Client: The target is 2',3'-cyclic-nucleotide 3'-phosphodiesterase from Yarrowia lipolytica: MGTSLWLQPPRNSPIWQQLATTIQGLKPIFSDSENFEPHITLTSNISVNTQGQVDFVLDRAVAAAKCVPQGFQIHLSSVKYGSRFFKKVYLQVEPTPELLSLARICREDFVYMPEAMSQARNYQAMSAEERQKIDTQVGQRAAEWTRNEYDPHVSLVYSDLYPVEDADRRTIETRLEDTFGSGYDESGLGWKNGRFALVRCEGPVDEWEVLGVRDF

The starting minibinder is: RTKEEKEREKEIQILDNIYRVLLKVLIAAGKDVEISDEEAAEYFRTLYRALSETEALPEDNSNKKKILEFVNHALDLLRDKVN

A model of the two together, with the target as the first chain:
């Protein structure tokens, strides 16, 4: 879905390995499944054409995440099953206010504001009043997106198969308990801080291109 | 919207305002650029409003303490930058 900003666990963390192993291990259950790195998508449809733009997005995201005192905590909970290719089997991410605010700011700054500035034709030459009206509308649009459309999650399976049958659900849930322990969905599974990746998600999943990464 | 959804939206609005000020402060610090008196006054007003709105959240709000820590952190960083 165009260029996406991913929040990932710390690259060398046990949780990265556990999620990556789970993604790999669940592939045989779904004949059309893909391999991919563990991540939460913060937002998609980011327009970047130069390395400077890639660096701007990543550096801005890191700065925002570093604003959180005591570190940026991610909480994983129960497995869920959906109908969408990119959201077929996934772990629910707790939508904490700091996570939702980060996603909203990223959507506003990297998707909606660039779109509005492109449509305005000469944003910098406008009066301060005209610019403020656009900025307000962009912020309202990002707030509505966060409230109505954003549902943070960690996908474990990409597949067109639907529904996920009860026998497969039992197999998946047994594997999750084997990997994360009984009661993992109530025991504080997650990670602190991590890394951002900007990924061009175009074409086949195995052709997706990582444009840049930043640890924080 | 439910009562819980309205409360969550208020928490996000407070955090958005805090994040925006902090980003401007951190960018200015990283570039070794001064914050003008007008900008500083605006940032302080925004953070004190955020503090007031956070204090008005119900005492049983599970995020109130965390948001209070956030806004106080932002105030400390802004004070350090303008000194």
């Amino acid at each position: 879905m165009g260029t996406s900003l991913w929040l990932q666990p710390p690259r060398n963390s046990p949780i990265w390995q556990q999620l990556a192993t789970t993604i790999q291990g669940l592939k045989p259950i779904f004949s059309d499944s893909e391999n991919f790195e563990p991540h939460i998508t913060l937002t998609s449809n980011i327009s970047v054409n130069t390395q400077g733009q890639v660096d701007f997005v990543l550096d801005r995201a890191v700065a925002a995440a570093k604003c959180v005192p005591q570190g940026f905590q991610i909480h994983l909970s129960s497995v869920k099953y959906g109908s969408r290719f990119f959201k077929k089997v996934y772990l629910q991410v707790e939508p904490t206010p700091e996570l939702l605010s980060l996603a909203r700011i990223c959507r506003e700054d990297f998707v909606y504001m660039p779109e509005a500035m492109s449509q305005a034709r000469n944003y910098q030459a406008m009066s301060a009043e005209e610019r403020q009206k656009i900025d307000t509308q962009v912020g309202q649009r990002a707030a509505e997106w966060t409230r109505n459309e954003y549902d943070p999650h960690v996908s474990l399976v990409y597949s067109d198969l639907y529904p996920v049958e009860d026998a497969d659900r039992r197999t998946i849930e047994t594997r999750l308990e084997d990997t994360f322990g009984s009661g993992y969905d109530e025991s504080g599974l997650g990670w602190k801080n991590g890394r951002f990746a900007l990924v061009r998600c175009e074409g086949p999943v195995d052709e997706w291109e990582v444009l840049g990464v930043r640890d924080f | 919207r439910t009562k819980e959804e309205k409360e969550r939206e208020k928490e996000i609005q407070i955090l958005d305002n805090i994040y925006r000020v902090l980003l401007k402060v951190l960018i200015a610090a990283g570039k070794d650029v001064e914050i003008s008196d007008e900008e500083a006054a605006e940032y302080f007003r925004t953070l004190y409003r955020a503090l007031s709105e956070t204090e008005a959240l119900p005492e049983d709000n599970s995020n109130k303490k965390k948001i209070l820590e956030f806004v106080n952190h932002a105030l400390d960083l802004l004070r350090d930058k303008v000194n």

Consultant: All structures and outcomes here are computed predictions, not laboratory measurements.

Client: Is changing binder Arg1 to Gln and Arg20 to Tyr an improvement or a regression?

Consultant: A predicted regression. Binder Arg1 lies near like-charged target Arg147. Binder Arg20, in helix 1, touches target Ile105 and forms salt bridges with target Glu108 and Asp109, which tyrosine cannot make. The candidate has no reliable placement, so the cause stays open.

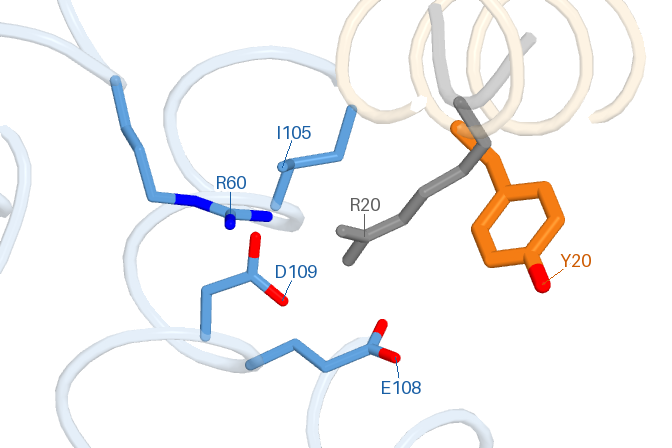
Binder Arg20 (gray) to Tyr (orange), with target Arg60, Ile105, Glu108 and Asp109 in blue. Throughout, dashed lines are the polar contacts of just the one model drawn; the text counts only contacts that most of the models share.

Client: Quick check on Arg8 to Glu with Leu22 to Met: gain, loss, or wash?

Consultant: A large predicted loss. In the reference, still the starting design, these helix 1 residues rest against target Leu100 and Cys67, respectively. The new complex is too uncertain to blame either change.

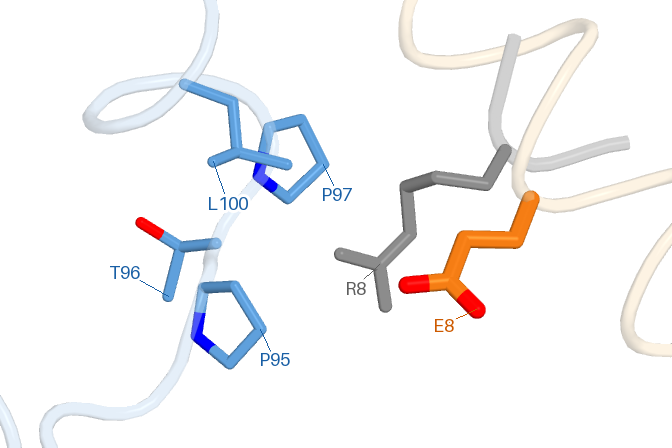
Binder Arg8 to Glu, with target Pro97 and Leu100.

Client: Should Arg20 to His with Val71 to Leu keep, gain or lose binding?

Consultant: It is expected to lose heavily. Histidine is shorter than arginine and mostly neutral, while binder Val71, in helix 3, has no consistent target contact to lose. Without a dependable structure, the explanation is unclear.

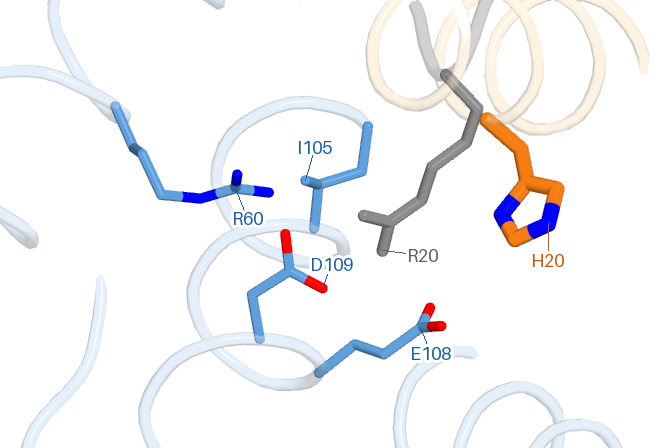
Binder Arg20 to His, with target Ile105, Glu108 and Asp109.

Client: Is binding diminished by Asn63 to Phe?

Consultant: Yes, slightly, in the prediction. Both side chains reach target Pro97 from helix 3, but binder Tyr19 loses its hydrogen bond to the backbone of target Glu98. The bulkier ring may unsettle the fit.

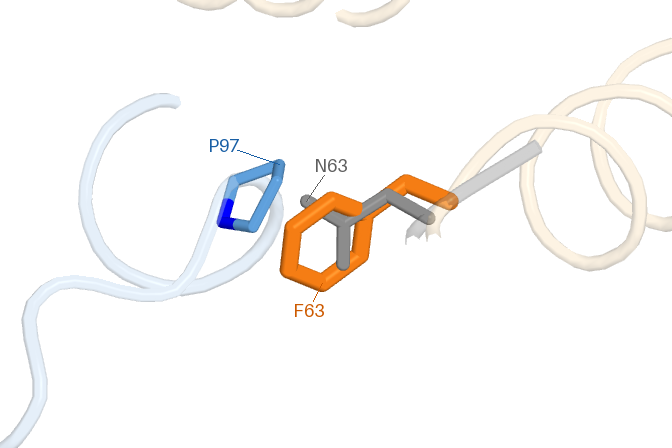
Binder Asn63 to Phe, with target Pro97.

Client: Tell me if Tyr19 to Phe with Leu23 to Ile compromises binding.

Consultant: It doesn't; predicted binding strengthens, and this becomes the reference. In helix 1, binder Phe19 gives up that hydrogen bond but nestles against target Cys67, Glu98, Ser101 and Ile105. Binder Ile23 keeps leucine's contacts with target Ala63 and Ala64 and adds target Arg60 and Ile105. Together they may fit this largely nonpolar patch better.

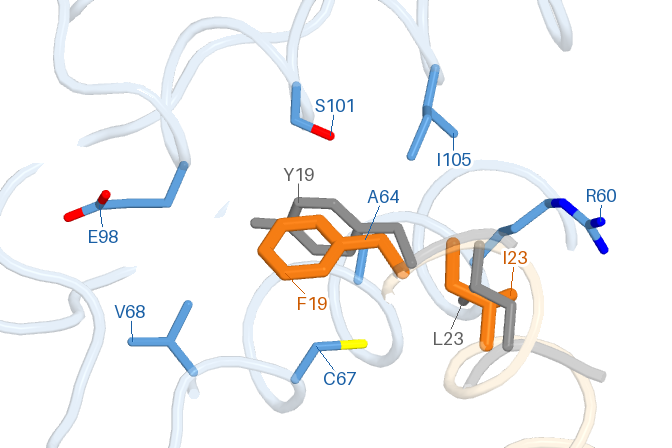
Binder Tyr19 to Phe and Leu23 to Ile, with target Arg60, Ala64, Cys67, Glu98 and Ile105.

Client: Does Arg8 to Phe with Leu22 to Gly reduce affinity?

Consultant: No, predicted affinity rises greatly, and both changes carry forward. Binder Arg8 has no stable partner by now, whereas Phe8 covers nonpolar target Pro97 and Leu100. Binder Gly22 only grazes target Cys67, while binder Phe19 gains target Val68. Removing leucine may let the helix settle, but neither change earns separate credit.

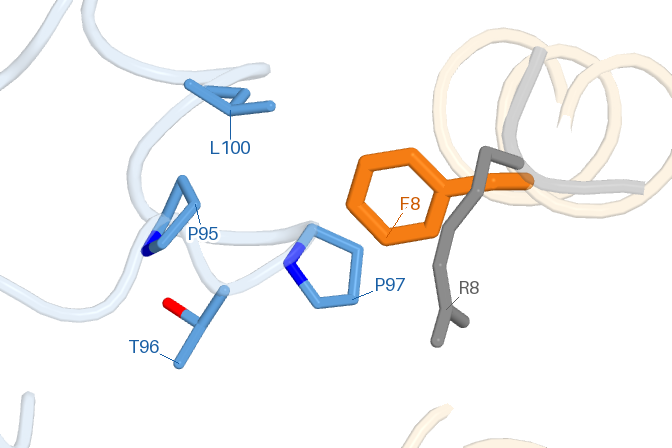
Binder Arg8 to Phe, with target Pro97 and Leu100.

Client: Is Phe8 to Val an improvement or a regression?

Consultant: Neither; it is predicted to perform on par, and binder Phe8 stays. Valine loses the contacts with target Pro97 and Leu100, suggesting that the ring's packing is dispensable.

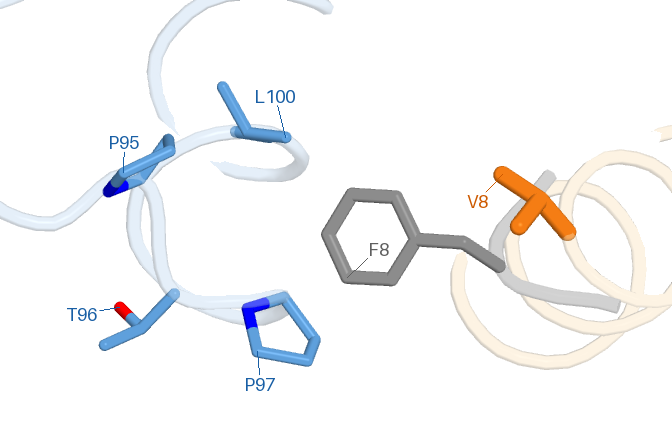
Binder Phe8 to Val, with target Pro97 and Leu100.

Client: Binder Lys66 to Glu with His73 to Phe: gain, loss, or wash?

Consultant: A large predicted loss. In helix 3, binder Lys66 pairs with target Glu98, and binder His73 hydrogen-bonds to the backbone of target Lys66. Glutamate could turn attraction into repulsion, and phenylalanine cannot make that hydrogen bond, but no trustworthy arrangement emerges to show either effect.

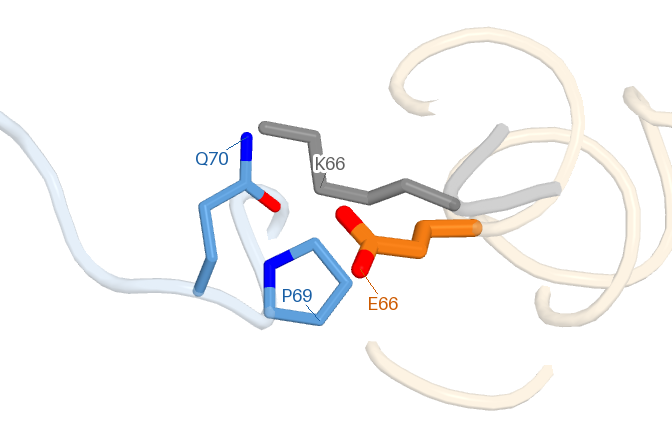
Binder Lys66 to Glu, the old binder overlaid on the new pose, with target Pro69 and Gln70.

Client: Is Phe70 to Ile expected to keep, gain or lose binding?

Consultant: A slight gain is expected, making this the reference. Binder Ile70, in helix 3, keeps target Val68 and Pro69 but leaves target Glu98. A smaller hydrophobic side chain may sit more comfortably against the target loop.

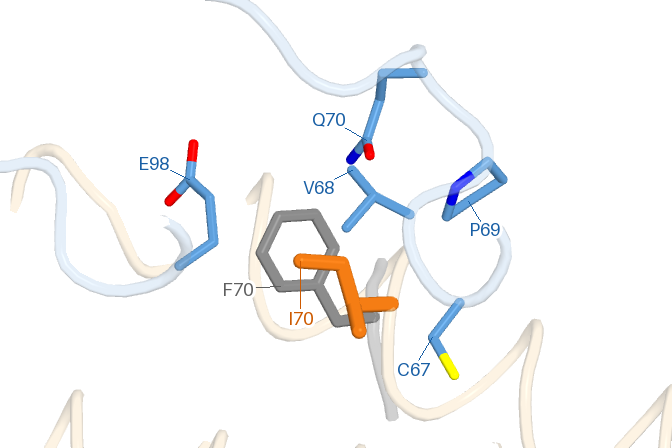
Binder Phe70 to Ile, with target Val68, Pro69 and Glu98.

Client: Is binding diminished by Asn63 to Leu?

Consultant: Yes, modelled binding is diminished. Leucine still meets target Pro97, but binder Glu9 loses its salt bridge to target Arg104. As with phenylalanine, a greasier residue here seems to disturb contacts elsewhere.

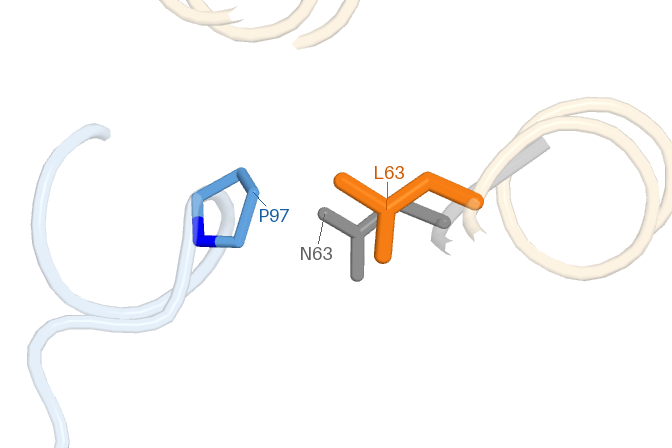
Binder Asn63 to Leu, with target Pro97.

Client: Tell me if Glu11 to Phe with Asp16 to Gln compromises binding.

Consultant: Yes, predicted binding slips slightly. In helix 1, binder Phe11 leans on target Pro97, which glutamate only brushes. Binder Gln16 still hydrogen-bonds to target Ser101 but lacks aspartate's salt bridge with target Arg104. That loss may outweigh the added packing, though the effects cannot be separated.

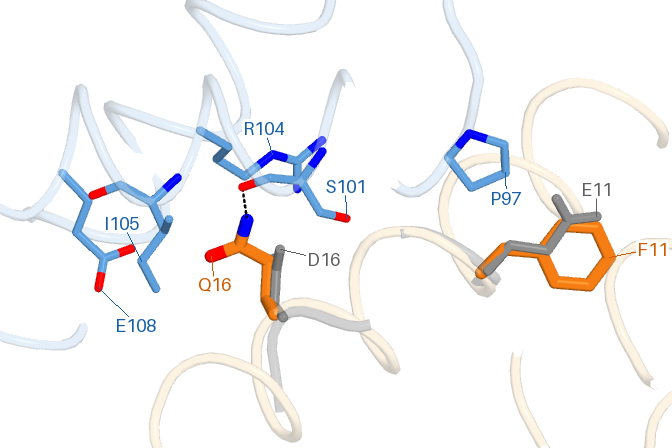
Binder Asp16 to Gln and Glu11 to Phe, with target Pro97, Ser101 and Arg104.

Client: Does His73 to Phe alone reduce affinity?

Consultant: No, computed affinity seems steady, and the reference stands. Either ring lies against target Cys67 and Pro69, so histidine's hydrogen bond appears optional. This points to binder Lys66 to Glu as the likelier cause of the earlier loss.

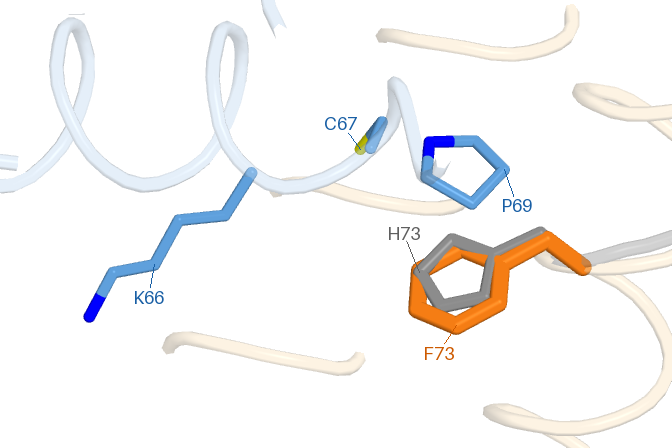
Binder His73 to Phe, with target Lys66, Cys67 and Pro69.

Client: Is Glu7 to Gln with Glu69 to Lys an improvement or a regression?

Consultant: Neither; the prediction is on par, and neither change is kept. Binder position 7, in helix 1, has no lasting contact either way. Binder Glu69, in helix 3, hydrogen-bonds to target Gln70, which lysine merely skims, so that bond seems to matter little.

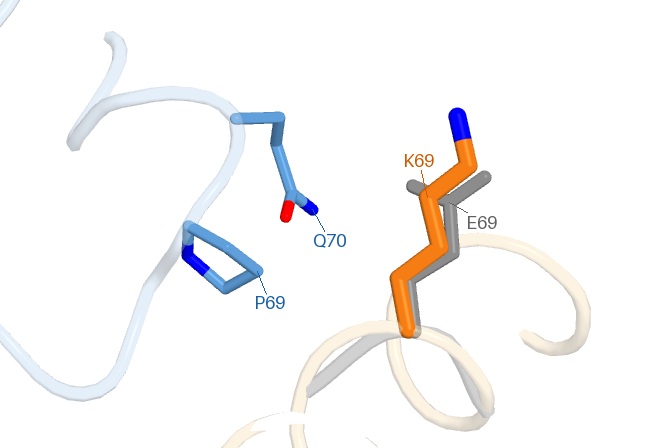
Binder Glu69 to Lys, with target Pro69 and Gln70.

Client: Quick check on Ile12 to Phe: gain, loss, or wash?

Consultant: A predicted loss. Binder Ile12, in helix 1, fits among target Pro97, Leu100 and Ser101. The ring trades target Pro97 for Arg104, and binder Asp16 loses its hydrogen bonding to target Ser101. Phenylalanine is probably too bulky here.

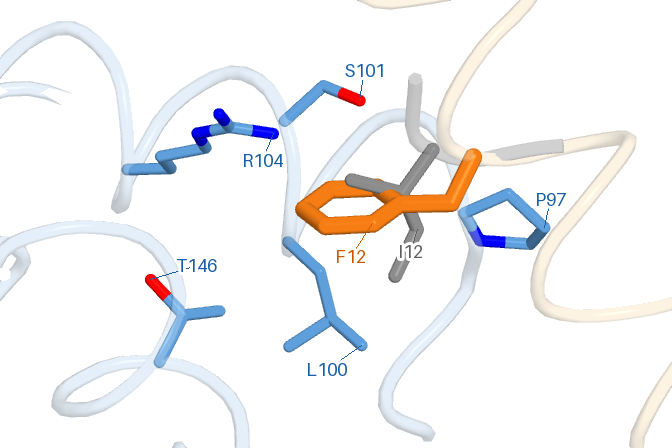
Binder Ile12 to Phe, with target Pro97, Leu100, Ser101 and Arg104.

Client: Should Glu11 to Asn keep, gain or lose binding?

Consultant: It is expected to lose a great deal, and the candidate cannot be placed with confidence. Binder Glu11 hardly reaches target Pro97, so the contacts don't explain this.

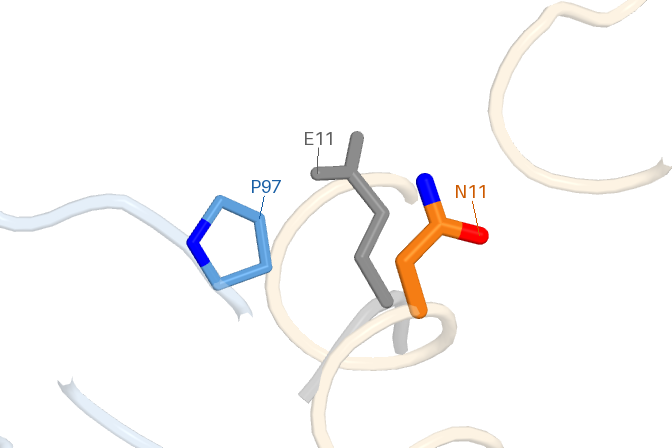
Binder Glu11 to Asn, with target Pro97.

Client: Is binding diminished by Arg20 to Thr with Ile27 to Lys?

Consultant: No, predicted binding is undiminished, though the reference stays. Both helix 1 positions disengage: Thr20 from target Ile105, Glu108 and Asp109, and Lys27 from target Asp59 and Ala63. Arginine's salt bridges thus look nonessential here, a caution against blaming the earlier losses on their removal.

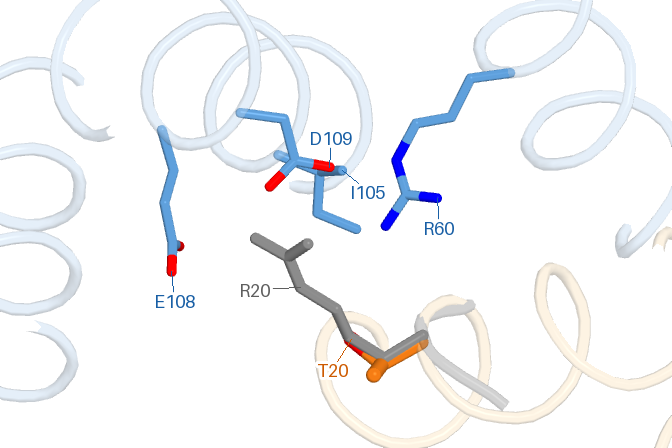
Binder Arg20 to Thr, with target Ile105, Glu108 and Asp109.

Client: Tell me if Ile12 to Gln with His73 to Val compromises binding.

Consultant: Yes, severely, according to the prediction. Binder Gln12 replaces isoleucine's packing with hydrogen bonds to target Pro97 and Ser101. Binder Val73 keeps target Pro69 but loses target Cys67 and Lys66. Polar bonds may not repay the lost packing, since glutamine must shed water to form them, but either change could be responsible.

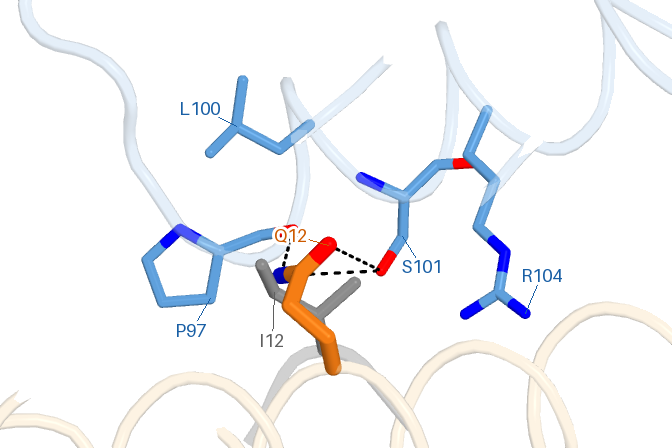
Binder Ile12 to Gln, with target Pro97, Leu100 and Ser101.

Client: Does Glu9 to Gln with Asn63 to Tyr reduce affinity?

Consultant: Yes, modelled affinity decreases. Binder Glu9, in helix 1, forms salt bridges with target Arg104 and Arg147; neutral glutamine just touches the latter. Binder Tyr63 still contacts target Pro97, as did the other unfavorable replacements there. Both changes could contribute.

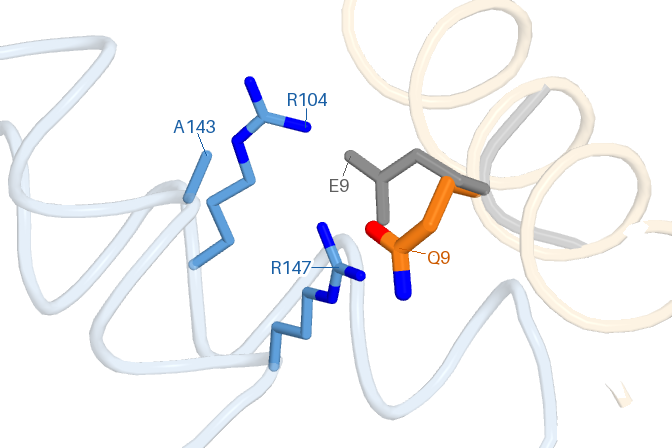
Binder Glu9 to Gln, with target Arg104, Ala143 and Arg147.

Client: Which candidate is best overall?

Consultant: The one combining Arg8 to Phe, Tyr19 to Phe, Leu22 to Gly, Leu23 to Ile and Phe70 to Ile, predicted to bind far better than the start: RTKEEKEFEKEIQILDNIFRVGIKVLIAAGKDVEISDEEAAEYFRTLYRALSETEALPEDNSNKKKILEIVNHALDLLRDKVN

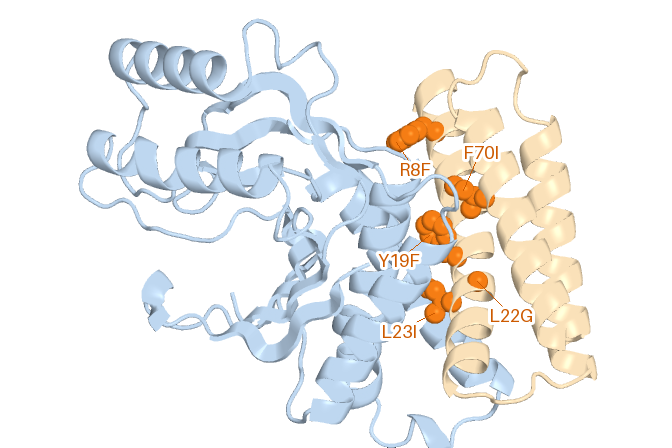
The final complex, with the target pale blue, the binder pale orange and side chains differing from the start as orange spheres.

Client: What does this target want from a binder?

Consultant: The predictions favor well-sized hydrophobic residues on binder helices 1 and 3: Ile12 against target Pro97 and Leu100, Phe19 with Ile23 across target Ala64, Cys67 and Ile105, and Ile70 on target Val68 and Pro69. They favor Phe or Val at binder position 8 alongside Gly22, and accept His or Phe at 73.

Around that core, they favor complementary charges: binder Glu9 and Asp16 facing target Arg104, and binder Lys66 facing target Glu98, although this evidence comes from paired changes. Binder positions 7, 27 and 69 look tolerant, and 20 gives mixed results. In the binder, the predictions argue against larger or greasier replacements for Asn63, Phe at 12, Asn at 11 and, less certainly, Gln at 12 or an acid at 66.